The target is the UPF0235 protein NITLEN_40402 from Nitrospiraceae: MTHPIVQDTKGGAIITIQVQPKASKSECVGLHGDALKVRVAAPPIDGRANDALLAFLAAQLKVPPSTLAIQAGAVGRHKRVLCTTLHAAEVLARLGLTAAKGPVV

The starting binder is a nanobody (VHH): QVQLVETGGGLVQPGGSLRLSCAASGFIGGILLMGWARQVPGKGLEWVSYIFGNGLIGYQDSVKGRFTISRDNAKSTVYLQMNSLKPEDTAVYYCATGTYDEETREGDDSWGQGTQVTVSS

Predicted structure:
Amino acid sequence: MTHPIVQDTKGGAIITIQVQPKASKSECVGLHGDALKVRVAAPPIDGRANDALLAFLAAQLKVPPSTLAIQAGAVGRHKRVLCTTLHAAEVLARLGLTAAKGPVV
Amino acid sequence: QVQLVETGGGLVQPGGSLRLSCAASGFIGGILLMGWARQVPGKGLEWVSYIFGNGLIGYQDSVKGRFTISRDNAKSTVYLQMNSLKPEDTAVYYCATGTYDEETREGDDSWGQGTQVTVSS
Repeated sequence: MTHPIVQDTKGGAIITIQVQPKASKSECVGLHGDALKVRVAAPPIDGRANDALLAFLAAQLKVPPSTLAIQAGAVGRHKRVLCTTLHAAEVLARLGLTAAKGPVV
Repeated sequence: QVQLVETGGGLVQPGGSLRLSCAASGFIGGILLMGWARQVPGKGLEWVSYIFGNGLIGYQDSVKGRFTISRDNAKSTVYLQMNSLKPEDTAVYYCATGTYDEETREGDDSWGQGTQVTVSS
């Protein structure tokens, strides 16, 4: 356990996402509780929104789509996505959730 | 490497307020987040509120509207203003920080020792 929305596991990093379908473009739009809110450019039909989410995440994380898998709860808006090749810290950095350097003095 | 010191806990009546502080010292690379988690008696550890390095803020639903997290970068300090406190907010509150070093691609977590907050009449 290391972070509210991305947690390390033995199999990789688990990302907790609240998906908003029917957007004009796919984008990360903020936080809701311990989930990252992501809009996807896809209808609210189960398989299409999931595919759009994984494509968006693969592009943002610069990883092959085959390294991403939606875990239990694939239906509905609350998704858990496993990334098998990155640790939680790397996922957060690639999603742009870090400062380049933090002034802690 | 990173040291976190929490202050501001104590005993308050329901409806009261407390302000927790967490001062960080030591070397910190890129900051992923700073924030607060709590250990409620008889339950597991749960995140309360956090600020990511880019400034995005999250709150647990049960504290949203009552708690406010803020940060003073000049003092390397994060604060949790807790208003309208309820008995169910009674817990040990821990400050936590995560860092990420882009050169080594390594992350690290640091936790404070915890400060007790007790809300009781």

The site combines the target's N-terminal loop (T2 to I5), strand residue L31 and nearby G33, a helical stretch (A89 to R94), and the loop after it (G96 to T98). All three of the binder's CDR loops touch it. Numbering runs sequentially along each chain, with no antibody scheme. Nothing here is measured in a lab: structures and outcomes alike are computed. Each variant carries swaps in the binder and is compared with the baseline, the best design so far.

A quick check on L32I + D109A: predicted gain, loss, or wash?

Result: A large loss. In the baseline, the binder's L32 in CDR1 nestles against target H3, A89, L92 and T98, while D109 in CDR3 rests on target T2. The variant cannot be placed with confidence. Isoleucine branches closer to the backbone than leucine and may fit this patch poorly, but the swaps cannot be judged separately.

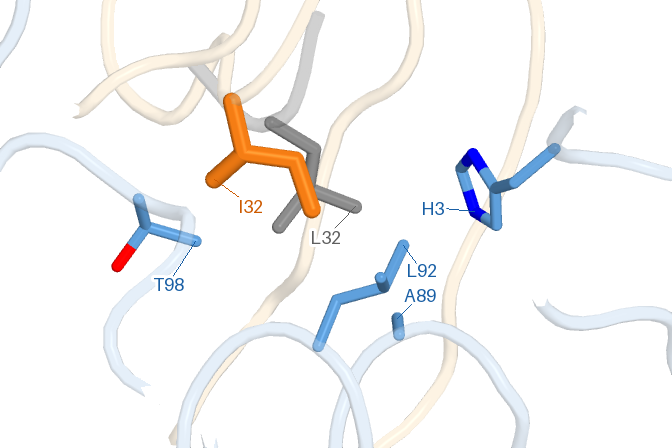
L32I, laid onto the baseline pose near target H3, A89, L92 and T98, with the old side chain gray, the new one orange and target residues blue. Each close-up shows one of several predicted models, with close polar atoms joined by dashes; a bond that most other predictions lack is treated as absent in the text.

How does predicted binding shift, if at all, with I28F + G53S + Y59L?

Result: It shifts far downward, leaving no reliable pose. The binder's I28 has no steady partner and Y59 only grazes target G33, but G53 in CDR2 forms a backbone-to-backbone hydrogen bond with target L97. Glycine allows close approach and unusual backbone angles, so even serine might disturb that pairing.

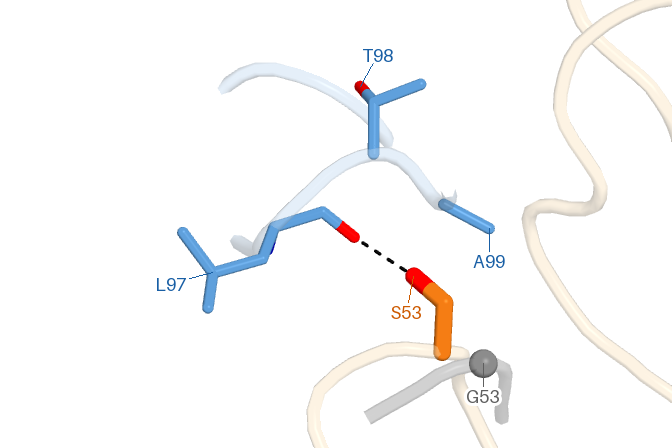
G53S beside target L97, T98 and A99.

With G53N + N54S + D109A, is the binder predicted to become less sticky toward the target?

Result: Yes, much less sticky. The binder's N54 normally lies against target L97 and hydrogen-bonds to the backbones of G96 and L97. Changing it along with G53 plausibly undoes CDR2's hold on that loop, although the uncertain pose cannot confirm this and D109A may contribute.

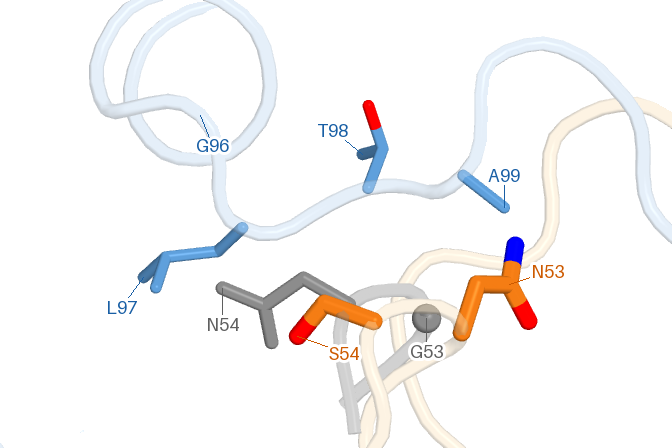
N54S and G53N, laid onto the baseline pose near target G96, L97, T98 and A99.

Characterise the predicted effect of N54T + G107I + D109N on binding.

Result: Unfavourable: binding suffers, and no dependable pose emerges. Threonine is polar but may not reach the target's G96 backbone as asparagine does. In CDR3, isoleucine adds bulk where G107 just brushes target A89, and the residue resting on target T2 loses its charge.

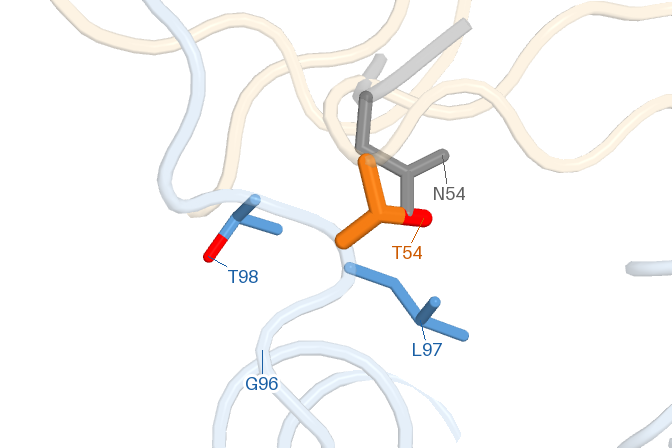
N54T beside target G96, L97 and T98.

What is the likely effect of G29T + N54V + Y100P?

Result: Likely a large loss in binding, with the binder's placement unresolved. Valine's side chain cannot hydrogen-bond to target G96. Proline removes the ring that the binder's Y100 lays on target A89, E90 and A93, and it constrains CDR3. Either seems a likelier cause than the swap at G29, which hardly meets target G102.

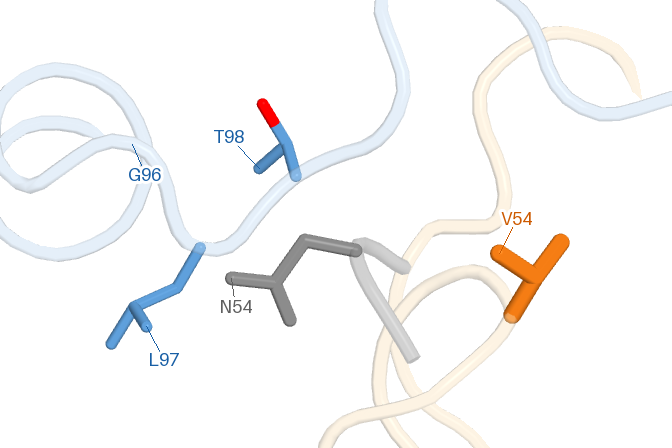
N54V, laid onto the baseline pose near target G96, L97 and T98.

Is G98T + Y100W expected to increase the binder's affinity for the target?

Result: Yes, an increase is expected, and this variant becomes the baseline. Where the binder's G98 only skims target H3, threonine presses against it and adds a hydrogen bond. W100 keeps tyrosine's contacts with the target helix and also reaches target T98; a broad ring suits a surface of small alanines. The binder's W47 and D109 gain hydrogen bonds to the target's T2 backbone and H3 respectively, while its L32 and L33 stop packing against H3. Both swaps plausibly help, but their shares are unknown.

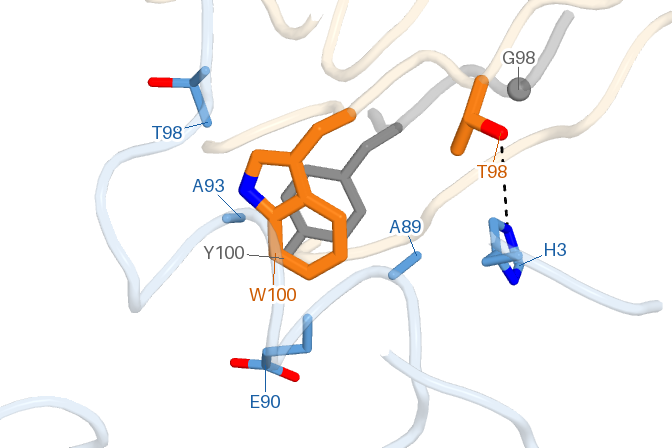
Y100W and G98T with target H3, A89, E90, A93 and T98.

Is G30Y + G53Y + L56Y a predicted gain, loss, or wash?

Result: A large loss, with no trustworthy pose. The binder's G30 lightly touches target A99 to K101, G53 pairs with the target's L97 backbone, and L56 leans on target G30 and L31. Three new rings could crowd the interface, perhaps most at position 53, where the backbones meet.

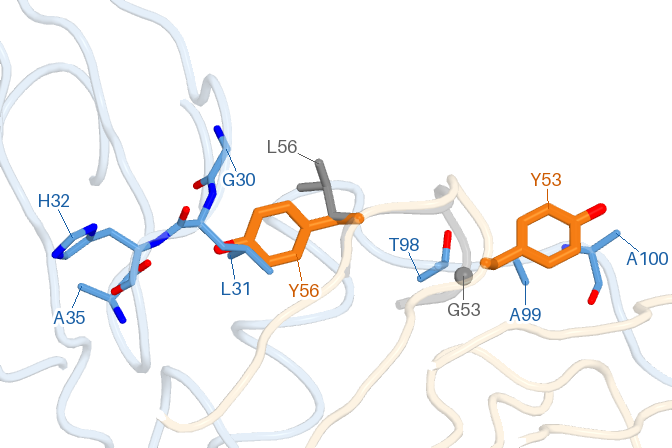
L56Y and G53Y, laid onto the baseline pose near target G30, L31, H32, A35 and T98 to A100.

Which way, if any, does modelled binding move with F52W + L56Q + R105E?

Result: Sharply downward, and the pose is uncertain. The binder's F52 sits among target I5, L31, L92 and L97, a hydrophobic cluster that may not accommodate tryptophan. Glutamine brings a polar group toward target L31. R105E eases a like-charge encounter with target R94 but gives up the salt bridge to target E90. Any of these swaps could be responsible.

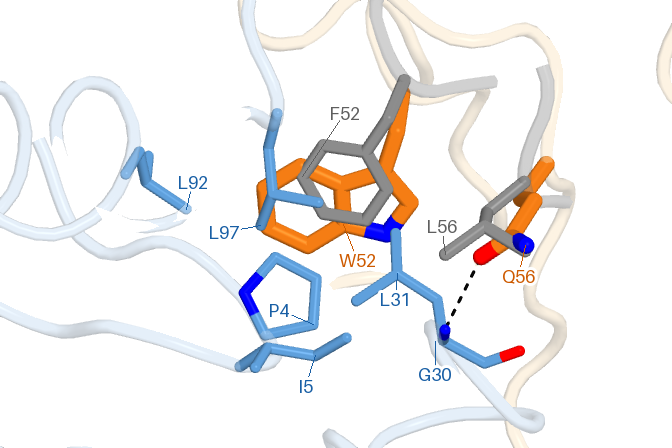
F52W and L56Q with target P4, I5, G30, L31, L92 and L97.

Does N54E + D109Y make the binder less sticky in the prediction?

Result: Yes, far less sticky, with no clear placement. Asparagine's amide can donate a hydrogen bond to the backbone oxygen of target G96, which charged glutamate cannot. Tyrosine meanwhile replaces the small residue that touches target M1 and hydrogen-bonds to H3, so two polar links are at risk together.

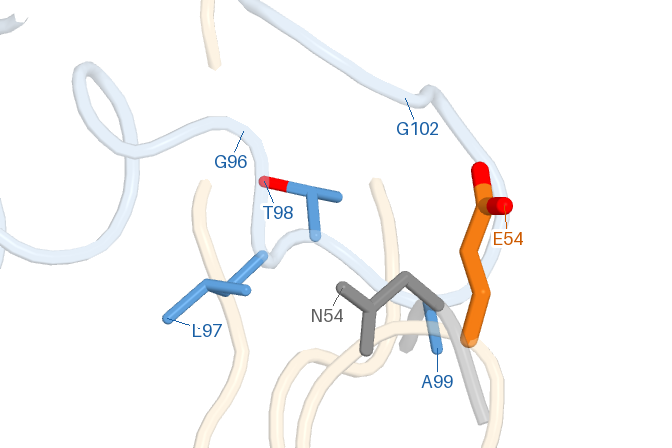
N54E near target G96 to A99 and G102.

How would you characterise the computed effect of N54D + D109F?

Result: Strongly unfavourable, and the complex is poorly defined. Aspartate has almost asparagine's shape but lacks its donor group, suggesting that shape alone is not enough beside target G96. That remains an inference, since phenylalanine also removes the side chain able to hydrogen-bond with target H3.

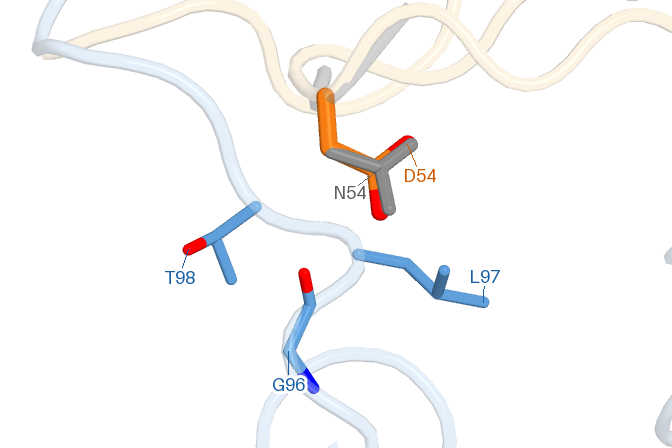
N54D, laid onto the baseline pose near target G96, L97 and T98.

What is Y50W + N54I likely to do?

Result: Likely a loss in binding, without a settled pose. The binder's Y50 in CDR2 rests on target P4 and L31 and hydrogen-bonds to the backbone of target G33. Tryptophan stays aromatic but lacks the hydroxyl, and isoleucine offers nothing polar to target G96. Both may trade a specific hydrogen bond for bulk.

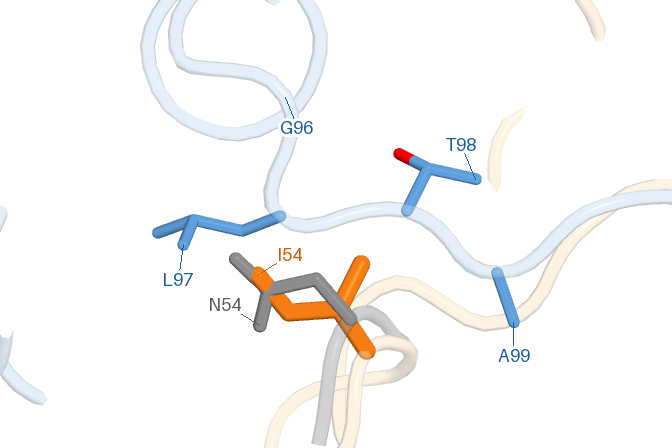
N54I beside target G96, L97, T98 and A99.

Is affinity expected to rise with L56W + W100Y?

Result: No; no real change is expected, and the baseline stays. The binder's W56 extends leucine's contacts with target G30 and L31 to C28, V29, L36 and L97. Going back to Y100 keeps target E90 and A93 but gives up target A89 and T98, and the binder's N54 loses its hydrogen bond to G96. Gains and losses may cancel. Evidently position 56 can hold a large ring, and the G96 bond is not indispensable.

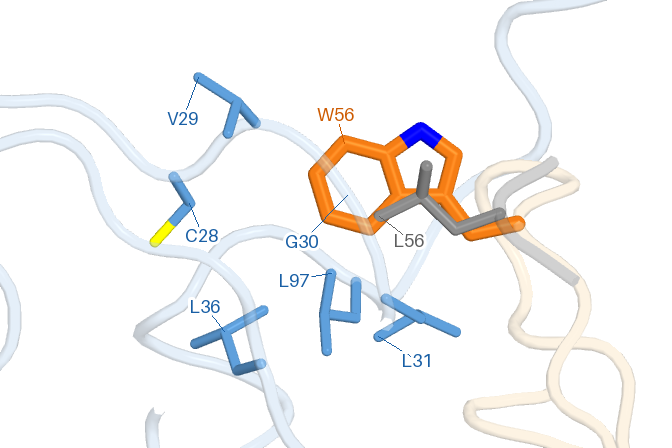
L56W with target C28, V29, G30, L31, L36 and L97.

Gain, loss, or wash: what is predicted for L32F + G58A?

Result: A large loss, with no convincing pose. The binder's L32 now fits against target A89, L92, L97 and T98. Phenylalanine is hydrophobic too, but its rigid ring may be the wrong shape, echoing the isoleucine variant. G58 in CDR2 only skirts target L31, though an added methyl could matter there as well.

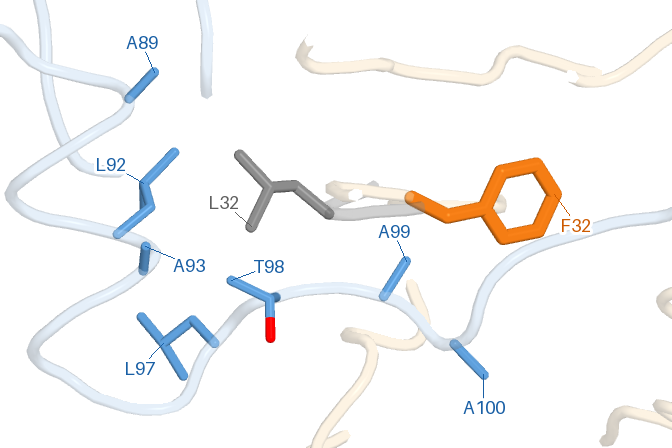
L32F near target A89, L92, A93 and L97 to A100.

Does predicted binding shift with F27M + L32R, and if so, how?

Result: It drops steeply, and the binder's position becomes unclear. Arginine puts a charge where leucine meets a largely nonpolar patch around target L92 and L97, which would be costly to bury. The binder's F27 makes only glancing contact with target P103 and V104, so it is the weaker suspect.

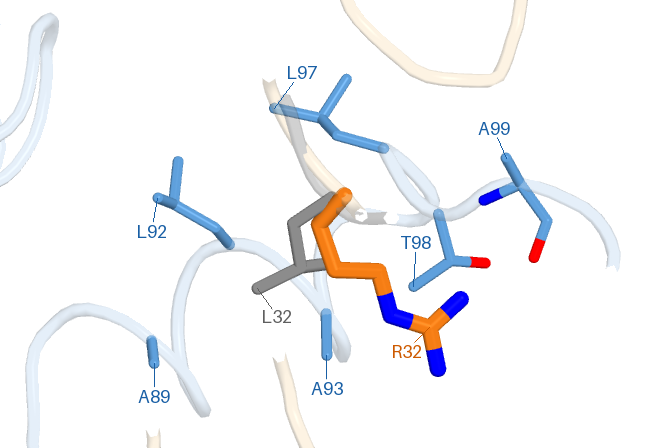
L32R, laid onto the baseline pose near target A89, L92, A93 and L97 to A99.

With G53N + N54D, does the modelled binder become less sticky?

Result: Yes, much less sticky, and no pose is well supported. Both swaps lie in the CDR2 turn that meets target G96 and L97. With nothing else changed, this variant shows that altering the turn is enough to hurt the prediction, though it does not say which residue matters more.

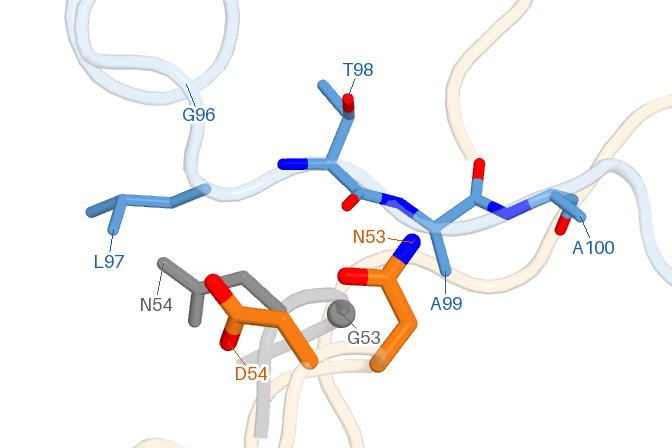
N54D and G53N, laid onto the baseline pose near target G96 to A100.

Characterise the expected effect of I28T + G107A + D109S.

Result: Favourable: binding improves, and all three swaps enter the baseline. The binder's position 28 still has no steady partner, and A107 brushes target A89 as glycine does. S109 only grazes target H3, giving up aspartate's hydrogen bond and its contact with target M1. The binder's N54 gains packing against target G96, while W47 loses its bond to the T2 backbone. These contacts do not explain the gain. They do show that D109 is replaceable, so losing it is probably not what sinks the earlier variants.

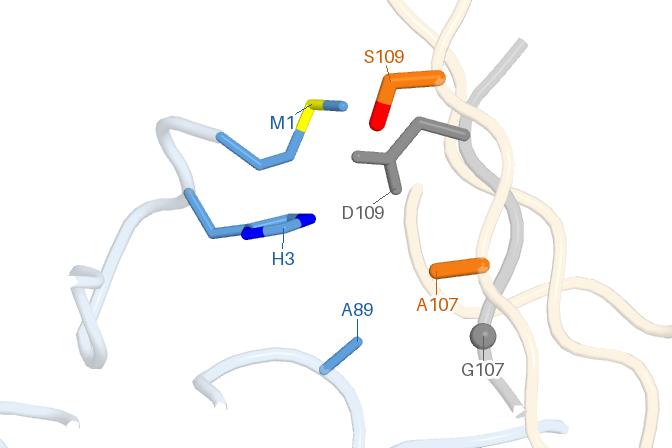
D109S and G107A near target M1, H3 and A89.

What is the likely outcome of L32V + L56P?

Result: Likely a large loss in binding, with the pose in doubt. Valine is shorter than leucine and may leave a gap against target A89, L92, L97 and T98. Proline replaces the binder's contact with target L31 and could distort CDR2 close to its hydrogen-bonding turn.

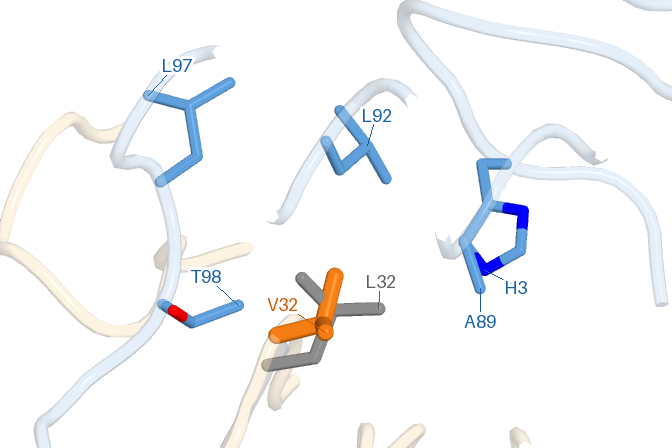
L32V near target H3, A89, L92, L97 and T98.

Is F27L + Y59R expected to increase affinity?

Result: Yes, an increase is expected, and both swaps join the baseline. Neither phenylalanine nor leucine at the binder's position 27 contacts the target steadily, and R59 skims target G33 just as tyrosine does. The binder's N54 no longer packs against target G96. The contacts leave this gain unexplained; an indirect effect on loop shape is possible.

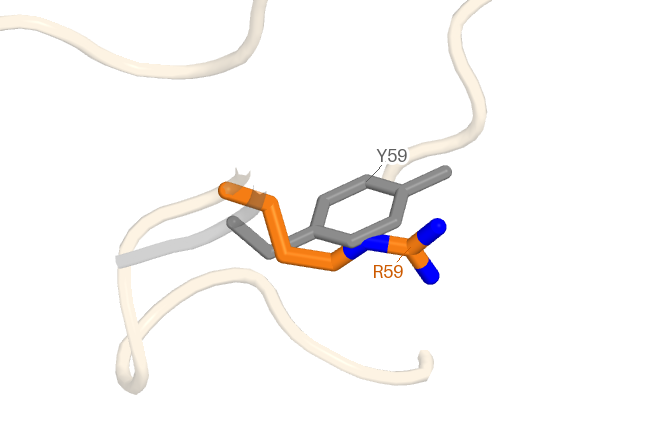
Y59R, with no target residue close enough to be drawn.

What is the prediction for F52Y + G53K: gain, loss, or wash?

Result: A large loss, with no credible pose. Tyrosine adds a hydroxyl to the ring lodged among target I5, L31, L92 and L97, where it may find no partner. Lysine adds a long, charged side chain where the binder's backbone pairs with target L97. Either could disrupt the fit.

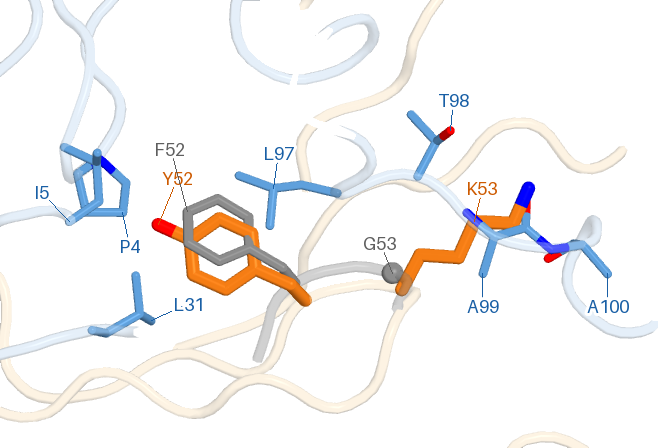
F52Y and G53K, laid onto the baseline pose near target P4, I5, L31 and L97 to A100.

The best design carries F27L + I28T + Y59R + G98T + Y100W + G107A + D109S. It is predicted to bind far better than the start, though its modelled interface is only moderately confident.

Its sequence is: QVQLVETGGGLVQPGGSLRLSCAASGLTGGILLMGWARQVPGKGLEWVSYIFGNGLIGRQDSVKGRFTISRDNAKSTVYLQMNSLKPEDTAVYYCATTTWDEETREADSSWGQGTQVTVSS

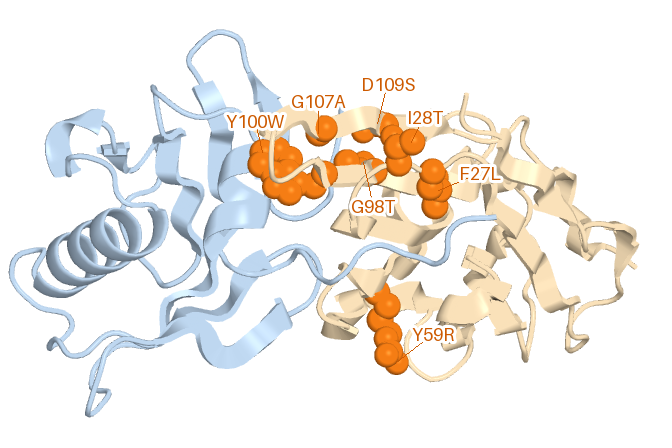
The final complex, with the target pale blue, the binder pale orange and the side chains that differ from the start as orange spheres.

For this target, the predictions favour a close hydrophobic fit around its L92 and L97, supplied by the binder's L32 and F52. Alongside, they favour the binder's G53 and N54 for hydrogen bonding to the backbone of target G96 and L97. Every variant that alters one of these four positions fares worse, although no swap is tested alone.

Around that core, the favoured binder has Y50 bonding to the target's G33 backbone, L33 and W47 against target P4, and a hydrophobic residue at 56 against target L31. In CDR3 it has a small polar threonine at 98 for target H3, a broad aromatic ring at 100 for the target helix, and R105 paired with target E90. Small residues at 107 and 109 are compatible, and the edge positions 27, 28 and 59 allow some change.

The predictions argue against charge or altered shape at the binder's position 32, a larger or more polar ring at 52, any added side chain at 53, and replacing the asparagine at 54, even with the similarly shaped aspartate.